Fitting an Antibody to an Imm33 Domain

How can one antibody surface accommodate hydrophobic side chains, exposed backbone and charges of both signs? This site on an Imm33 domain-containing immunity protein from Actinomycetaceae presents all three, with partly nonpolar strands and an acidic loop interrupted by an arginine. Burying carbon is generally favorable, but a polar group stripped of water needs a new partner.

Target: MADTQSPEIPEFIPKSGACLVTNTILSGEGRLKWCVREESARPEDNGWRFFSHIDTDEYLADPSNFTVISFNHAIRIEPAVMGLYDLPVGTDVQLVVDEKGRRFMDNETGDVVIGPSSDGDSPEDTHED

Starting antibody Fv: VH: EVKLEESGGGLVQPGGSMKLSCAASGFFFEYLLVDWVRQSPEKGLEWVAEIQNPDLGNAIHYAESVKGRFTVSRDDSKSSVYLQMNSLRAEDTGIYYCSGSWFKYWGQGTLVTVSA VL: QVVLTQSPGIMSASPGEKVTITCSASSSSSYMYWFQQKPGTSPKLWIYSTKKLYSGVPARFRGSGSGTSYSLTISRMEAEDAATYYCQQVKDNTVTFGGGTKLEIK

The predicted pose of the binder on its target:
């Protein structure tokens, strides 16, 4: 009983694979806030993990609190994650939403990785680090 | 939390048919991918089939030993996955488990006995 | 086609002994999963992604390996660890289990 395509989940990025999302994002209790890319758990896993703003460290430590979804479905939930797709394993960013728009900020450096910079010091404006 | 429960097993003659059900309870059935795994004393655990979420690209895969005889399907309105087994053979005898979300969740199993 | 060969098929260990169960794959892979099963119960995911312990798994368990050679180790055997352990791989949309290792307590 193969379904060749779900009409409600567009293919934003072809063959982008699967990722993990916390159940609080899927239930609607939390909003997608924190994004990390780690090593794949199996072949179709692209390594992306998405956490909500209400997820505690204890909640995140339990693998049973995560659900497998397509990366395109994660984009449907939060379109800003489309920009994350090609970032490397080890990426650790948070989504910031304010009057300047949506942007991802590196949790270690505080730099804007994706999206508008607050003062023009975006990564695109700097020479190689 | 996802919970899985298999049903529909029993005694069947060789060449017969049987349909197993895997009822899921949990908020996220539409994202639940399911693998059927069977177990016998002779072979241990043996993977049978997988049905993936539609949005993951490939919907259904079968072990070579059951291809053409078994069919997996899902019914989202009933939160259930099914395994239709046709042309059953003695070697199909075993406990059939449904397992979900990359083998994180397992039902209790249902016994299928194929014997004359 | 991947073949997973577990060794030994059956073994016994005394409380406190170190236990090592191996799983050899016929082709190289980046992934190995391990399952624990006790009589009359369903398998339980025990170790995933080669070395990560699943929820509730005691810290005395360790997974290791790469390529074609993988192992599950118990640093100090306890009576509750008596079970059958299965390794598993996914490759080319096909799931393969090892033949199992039955671990008994002396």
């Amino acid at each position: 009983m193969a379904d060749t395509q779900s009409p409600e989940i567009p293919e934003f990025i072809p063959k982008s694979g699967a990722c993990l999302v916390t159940n609080t994002i899927l239930s609607g209790e939390g909003r997608l806030k924190w994004c990390v890319r780690e090593e794949s758990a199996r072949p179709e896993d692209n390594g992306w993990r998405f956490f909500s703003h209400i997820d505690t460290d204890e909640y995140l430590a339990d693998p049973s609190n995560f659900t497998v979804i397509s990366f395109n479905h994660a984009i449907r939930i939060e379109p800003a994650v489309m920009g994350l797709y090609d970032l490397p394993v080890g990426t650790d960013v948070q989504l910031v939403v304010d009057e300047k728009g949506r942007r991802f900020m590196d949790n270690e450096t505080g730099d804007v990785v994706i999206g508008p910079s607050s003062d023009g010091d975006s990564p695109e404006d700097t020479h190689e680090d | 939390e996802v919970k899985l429960e298999e049903s529909g097993g029993g005694l069947v003659q060789p060449g017969g048919s049987m349909k197993l059900s895997c009822a899921a309870s949990g908020f996220f059935f539409e994202y639940l991918l399911v693998d059927w795994v069977r177990q016998s004393p002779e072979k241990g655990l043996e993977w049978v089939a997988e049905i993936q979420n539609p949005d993951l690209g490939n919907a259904i895969h079968y072990a070579e030993s059951v291809k053409g005889r078994f069919t997996v399907s899902r019914d989202d309105s009933k939160s259930s996955v099914y395994l239709q087994m046709n042309s059953l053979r003695a070697e199909d005898t075993g406990i059939y488990y449904c397992s979900g979300s990359w083998f994180k969740y397992w039902g209790q199993g249902t016994l299928v006995t194929v014997s004359a | 086609q991947v073949v997973l060969t577990q060794s030994p098929g059956i073994m016994s260990a005394s409380p406190g002994e170190k236990v090592t169960i191996t799983c050899s794959a016929s082709s190289s892979s980046s992934y190995m999963y391990w399952f624990q099963q006790k009589p009359g119960t369903s398998p339980k995911l025990w170790i995933y992604s080669t070395k990560k312990l699943y929820s509730g798994v005691p810290a005395r368990f360790r997974g290791s390996g790469s390529g074609t050679s993988y192992s599950l180790t118990i640093s100090r055997m306890e009576a509750e660890d008596a079970a059958t352990y299965y390794c598993q791989q996914v490759k080319d949309n096909t799931v393969t289990f090892g033949g199992g290792t039955k671990l008994e307590i002396k």

Antibody residues are marked HC (heavy chain) or LC (light chain) and numbered sequentially along each chain; unmarked residues belong to the target. All structures, and all verdicts on whether an edit helps, harms or preserves binding, come from computation rather than measurement. Each mutant is made from the best design so far, the parent sequence.

The first mutant combines LC S49A and LC Y54L and is predicted to destabilize the complex severely. In the parent sequence, these CDR-L2 residues serve different patches: LC Ser49 grazes Ser40 and Ala41, while LC Tyr54 rests against Pro63. Losing a hydroxyl or a flat ring could matter, but the mutant cannot be placed reliably on the target, so its contacts are unknown.

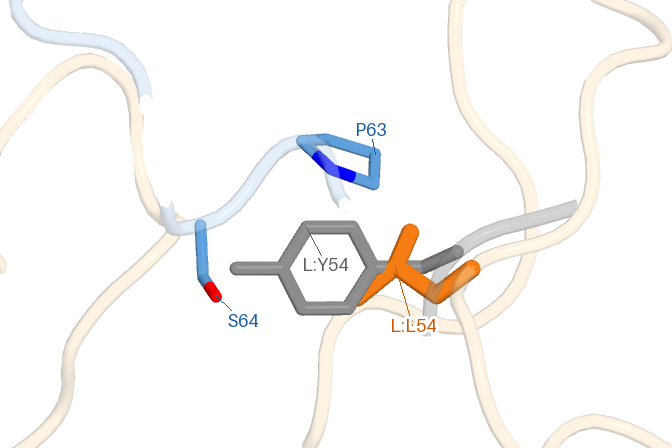
LC Y54L is overlaid on the parent's pose near Pro63 and Ser64, with the old side chain gray, the new one orange and target residues blue. These views use one predicted model apiece and draw its polar contacts as dashes; the discussion ignores those that don't recur across predictions.

With HC Y105W and LC V90A, the prediction is a much less stable complex. HC Tyr105 normally hydrogen-bonds to the Ser64 backbone, and LC Val90 lies against Arg42. No dependable binding geometry emerges. Tryptophan may fail to reproduce the hydrogen bond, or alanine may be too short to support the arginine.

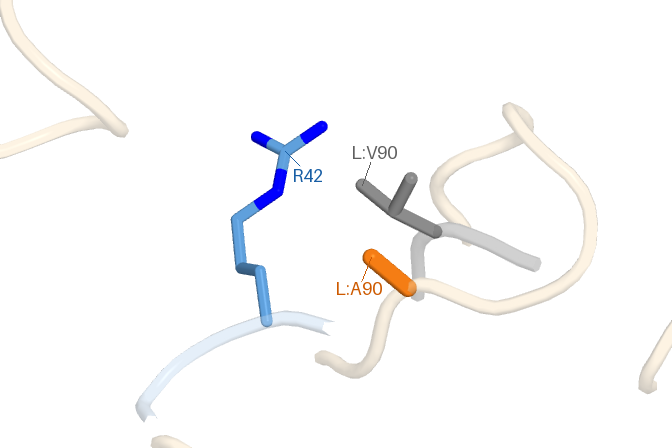
LC V90A is shown beside target Arg42.

Pairing HC F28Y with LC Y31N is predicted to destabilize the complex greatly. HC Phe28 covers Asn23, Leu26 and Ser27, while LC Tyr31 spans the loop from Ser40 to Pro43. The mutant's placement is uncertain, but a small amide probably cannot replace that broad ring, and the hydroxyl added at HC 28 may also cost something.

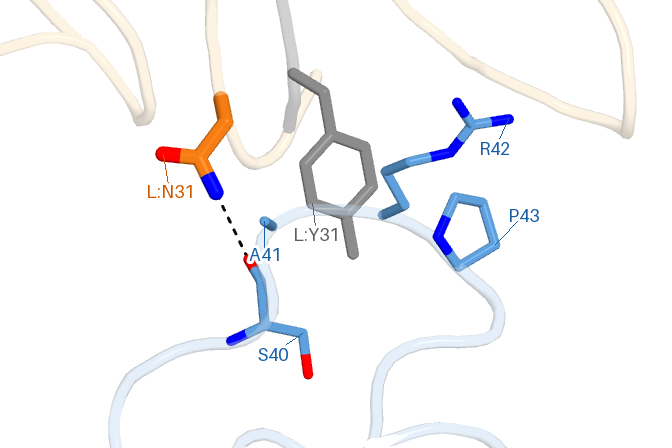
LC Y31N is shown with target Ser40, Ala41, Arg42 and Pro43.

HC Y31D and HC F103L bring a large predicted destabilization. HC Tyr31, in CDR-H1, nestles among Leu26, Thr67, Ile69 and His73 and hydrogen-bonds to the histidine, whereas HC Phe103 only brushes Arg42. Although the new interface is unresolved, a short, charged aspartate seems poorly suited to the tyrosine's partly hydrophobic surroundings.

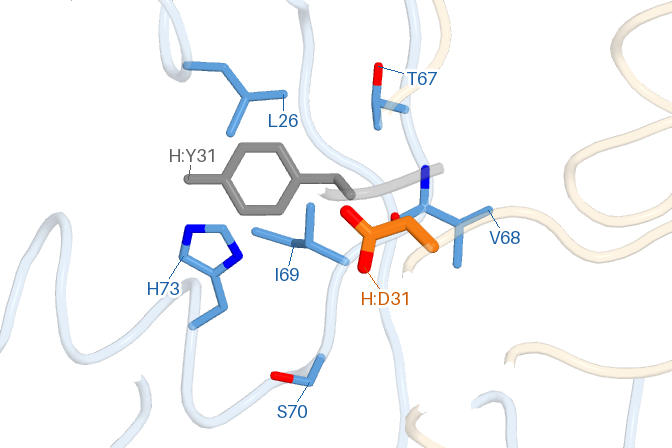
HC Y31D appears among target Leu26, Thr67 to Ser70, and His73.

The mutant carrying HC L56F and LC K91V is predicted to leave stability about unchanged. HC Phe56 keeps the leucine's contacts with Ala18 and Ser70 and adds Ile69, while neither residue at LC 91 steadily touches the target. Losses elsewhere, including the salt bridge from LC Lys52 to Glu38, may offset the added packing. The starting design remains the parent sequence.

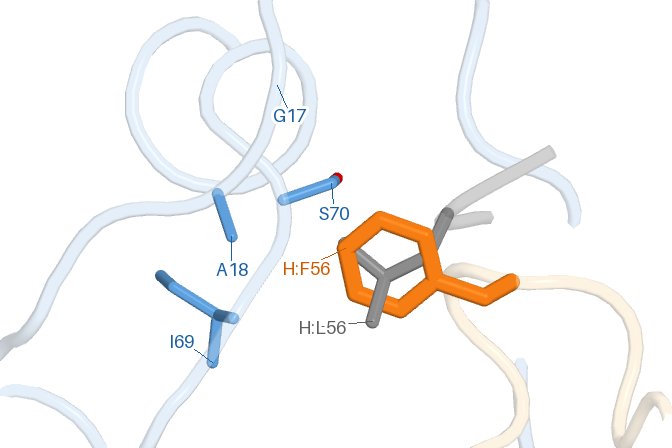
HC L56F is shown near target Gly17, Ala18, Ile69 and Ser70.

Together, HC L33I, HC L56F and HC G57N are predicted to stabilize the complex, and all three enter the parent sequence. HC Ile33 meets Val68 as leucine does, HC Phe56 again reaches Ile69, and HC 57 has no persistent contact before or after. Elsewhere, HC Asp55 gains packing against Ile69 and HC Tyr105 against Pro63, although the Glu38 salt bridge is among the losses. Since the previous mutant also contains HC Phe56, the accompanying edits appear to matter, but their direct contacts do not explain how.

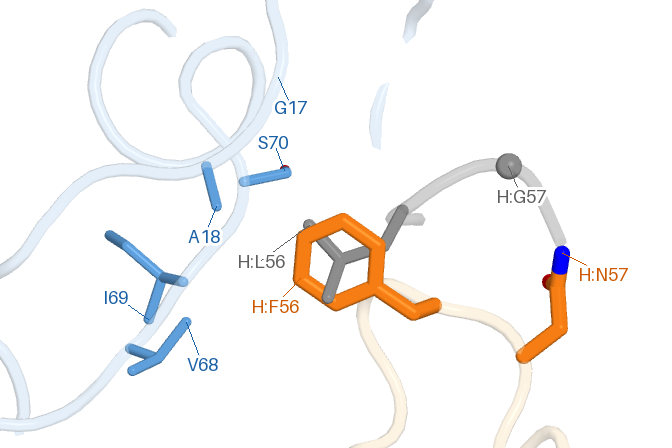
HC L56F and HC G57N appear with target Gly17, Ala18 and Val68 to Ser70.

HC Y31E with HC W102H is predicted to destabilize the complex sharply. In the parent sequence, HC Tyr31 contacts Thr67 and His73, and HC Trp102 of CDR-H3 bridges nonpolar Ala18 and Val68 and charged Arg42, Glu44 and Asp45. The mutant has no trustworthy orientation, plausibly because both edits trade a broad aromatic surface for a smaller, more polar one.

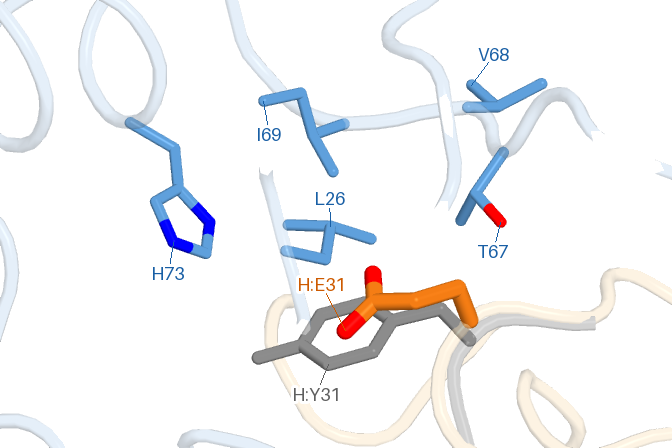
HC Y31E is overlaid on the parent's pose near target Leu26, Thr67 to Ile69, and His73.

For LC Y54F and LC N93H, the prediction is a more stable complex, and both edits are kept. LC Phe54 retains the contact with Pro63, suggesting that this packing needs no hydroxyl, and neighboring LC Ser55 now joins it. LC 93 makes no lasting contact as either residue, so its contribution is unclear.

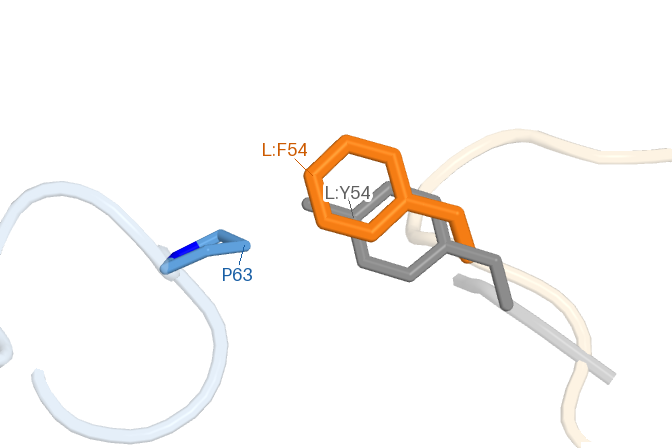
LC Y54F is shown beside target Pro63.

A mutant with HC F56P and LC V90A is predicted to be far less stable in complex. HC Phe56 ordinarily covers Gly17, Ala18, Ile69 and Ser70, and LC Val90 touches Arg42 and Pro43. The new contacts cannot be assigned, but both edits remove packing surface, and proline may distort CDR-H2. LC V90A has now appeared in two poor mutants, though never alone.

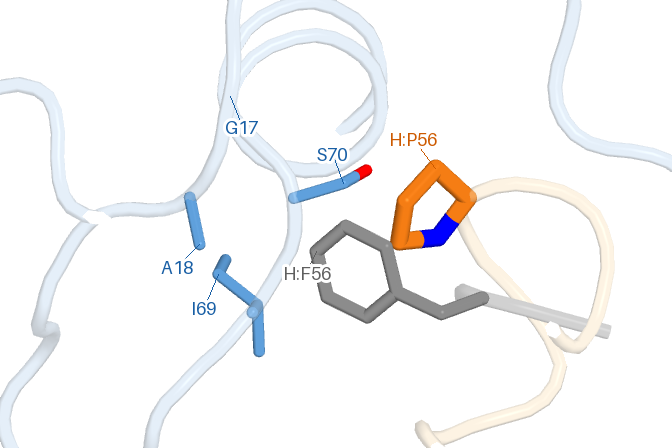
HC F56P appears with target Gly17, Ala18, Ile69 and Ser70.

HC F28I and HC Q52N are predicted to stabilize the complex and are carried forward. HC Ile28 holds Asn23 and Leu26 but gives up Ser27, so this patch evidently does not require a ring. HC 52 has no steady partner before or after. A hydrogen bond appears between LC Ser49 and the Glu39 backbone, hinting that the benefit comes from a shift in overall fit.

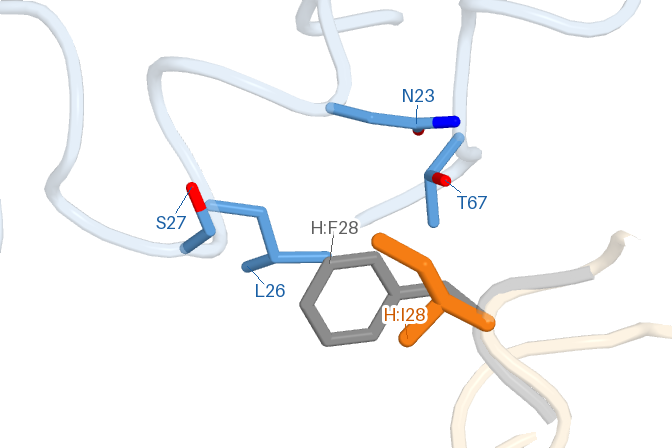
HC F28I is shown near target Asn23, Leu26, Ser27 and Thr67.

Combining HC I28L with LC K52Y produces a strong predicted destabilization. HC Leu28 touches the same residues as isoleucine, while LC Tyr52 lies against Glu39 in place of the lysine's glancing contact with Glu38. Hydrogen bonds from HC Asp55 to Ser70 and from LC Ser49 to the Glu39 backbone disappear. Replacing a positive charge with a bulky ring beside two glutamates may be responsible, although leucine's different branching could contribute.

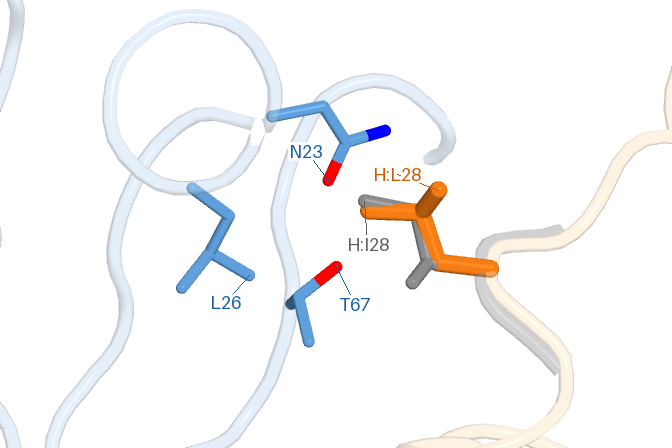
HC I28L is shown near target Asn23, Leu26 and Thr67.

HC Y31S and HC F103A are predicted to destabilize the complex greatly. Where tyrosine packs against Leu26, Thr67 and His73, HC Ser31 merely skims Thr67 to Ile69. HC Ala103 loses the phenylalanine's faint contact with Arg42, and HC Asp55 loses its Ser70 hydrogen bond. A hydroxyl alone seems a poor substitute for tyrosine, though shrinking HC 103 could also loosen CDR-H3.

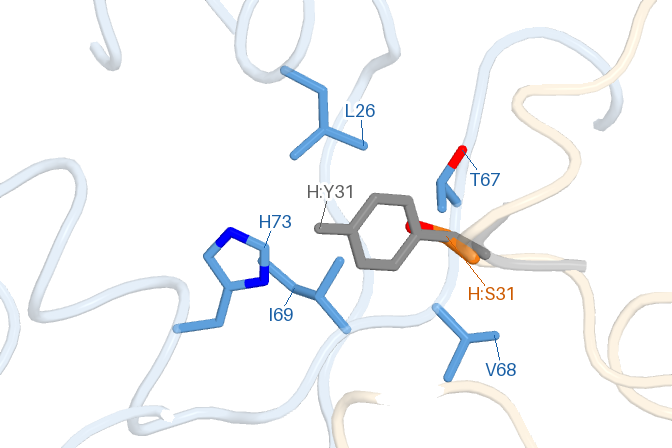
HC Y31S appears among target Leu26, Thr67 to Ile69, and His73.

With HC W102Q and LC Y48T, the complex is predicted to lose stability. HC Gln102 keeps Arg42 and hydrogen-bonds to Glu44, but abandons the tryptophan's contacts with Ala18, Asp45 and Val68. In the framework, LC Thr48 loses a light touch on Ala41, and hydrogen bonds from LC Ser49 and HC Asp55 also break. The new polar contact apparently cannot repay these losses.

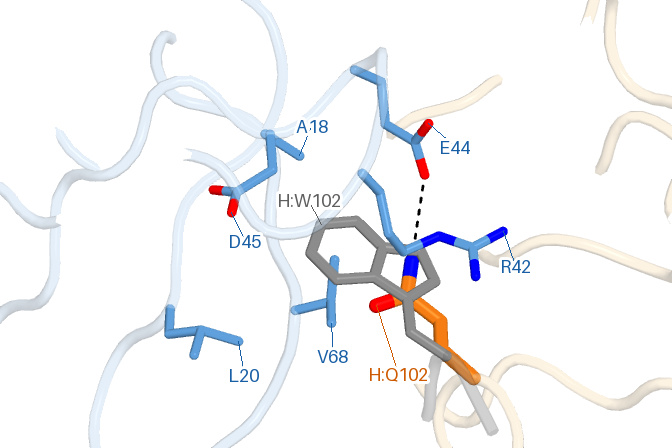
HC W102Q is shown with target Ala18, Leu20, Arg42, Glu44, Asp45 and Val68.

The pair HC Y31G and HC N53R is predicted to destabilize the complex severely. Glycine removes the side chain that meets Leu26, Thr67 and His73, while arginine replaces an asparagine hydrogen-bonded to the Val68 backbone. No reliable arrangement results; either the vacated space or the long, charged side chain could be the cause.

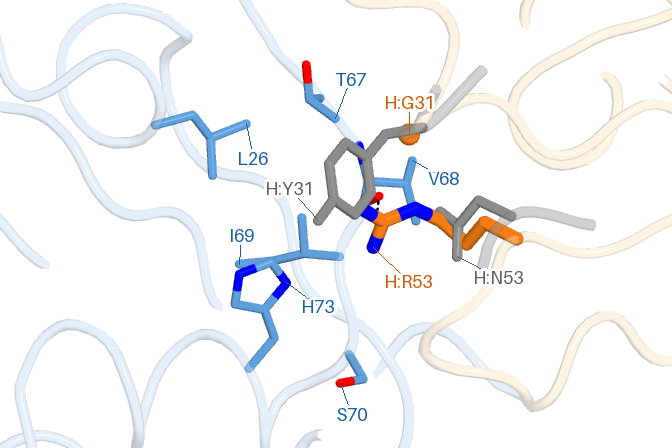
HC Y31G and HC N53R appear near target Leu26, Thr67 to Ser70, and His73.

HC P54I with LC V90T is predicted to stabilize the complex, and this mutant becomes the parent sequence. Threonine resembles valine in shape, and LC Thr90 preserves packing against Arg42 and Pro43 while adding a hydrogen bond to Arg42. HC Ile54 brushes Ser6, where the parent's proline has no steady contact. Nearby, HC Asn52 now hydrogen-bonds to Asp3 and the HC Asp55 backbone to Gln5, perhaps because removing proline lets CDR-H2 adjust. Either edit could supply the gain.

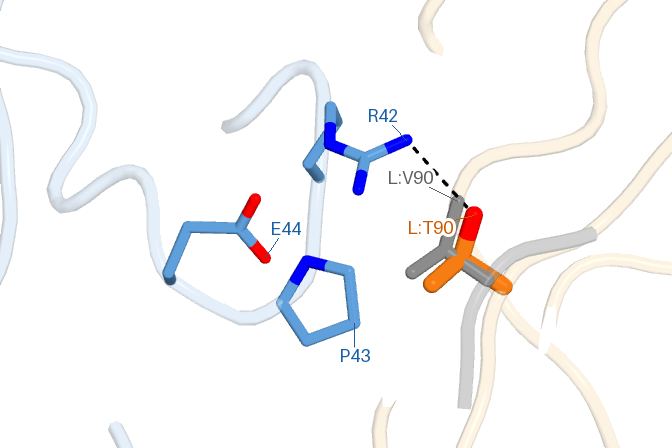
LC V90T is shown beside target Arg42, Pro43 and Glu44.

This mutant is the best design overall, with a confidently modelled interface and a complex predicted to be far more stable than the starting one. It carries HC F28I, L33I, Q52N, P54I, L56F and G57N, together with LC Y54F, V90T and N93H.

Final design: VH: EVKLEESGGGLVQPGGSMKLSCAASGFIFEYLIVDWVRQSPEKGLEWVAEINNIDFNNAIHYAESVKGRFTVSRDDSKSSVYLQMNSLRAEDTGIYYCSGSWFKYWGQGTLVTVSA VL: QVVLTQSPGIMSASPGEKVTITCSASSSSSYMYWFQQKPGTSPKLWIYSTKKLFSGVPARFRGSGSGTSYSLTISRMEAEDAATYYCQQTKDHTVTFGGGTKLEIK

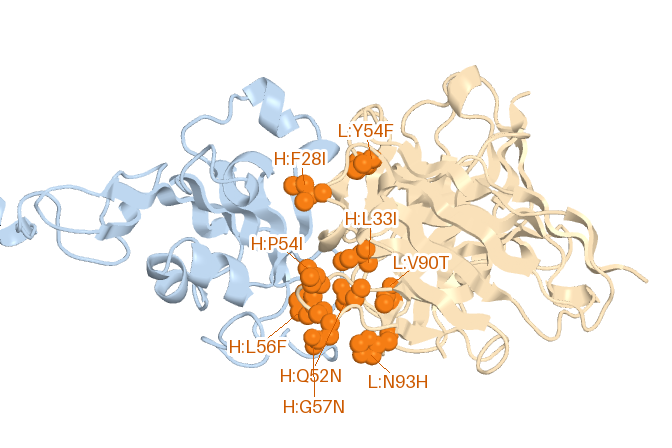
The final complex shows the target in pale blue and the antibody in pale orange, with side chains that differ from the start as orange spheres.

For this target, the predictions favor broad aromatic contacts: HC Tyr31 between Leu26 and His73, HC Trp102 between Val68 and the charged loop, LC Tyr31 along Ser40 to Pro43, and a ring at LC 54 against Pro63. The favored designs supplement these with isoleucine at HC 28 and HC 33 and phenylalanine at HC 56.

They also favor well-placed polar partners. Arg42 takes a salt bridge from HC Glu50 and a hydrogen bond from LC Thr90, and Glu38 pairs with LC Lys52 in the final model. In CDR-H2, HC Asp55 bonds to Ser70 and His73, while asparagines reach the Val68 backbone and the target's N-terminal segment.

Because every mutant combines edits, the cautions remain inferences. The predictions discourage small or acidic residues at HC 31, smaller polar replacements for HC Trp102 or LC Tyr31, proline at HC 56, alanine at LC 90, and tyrosine in place of LC Lys52.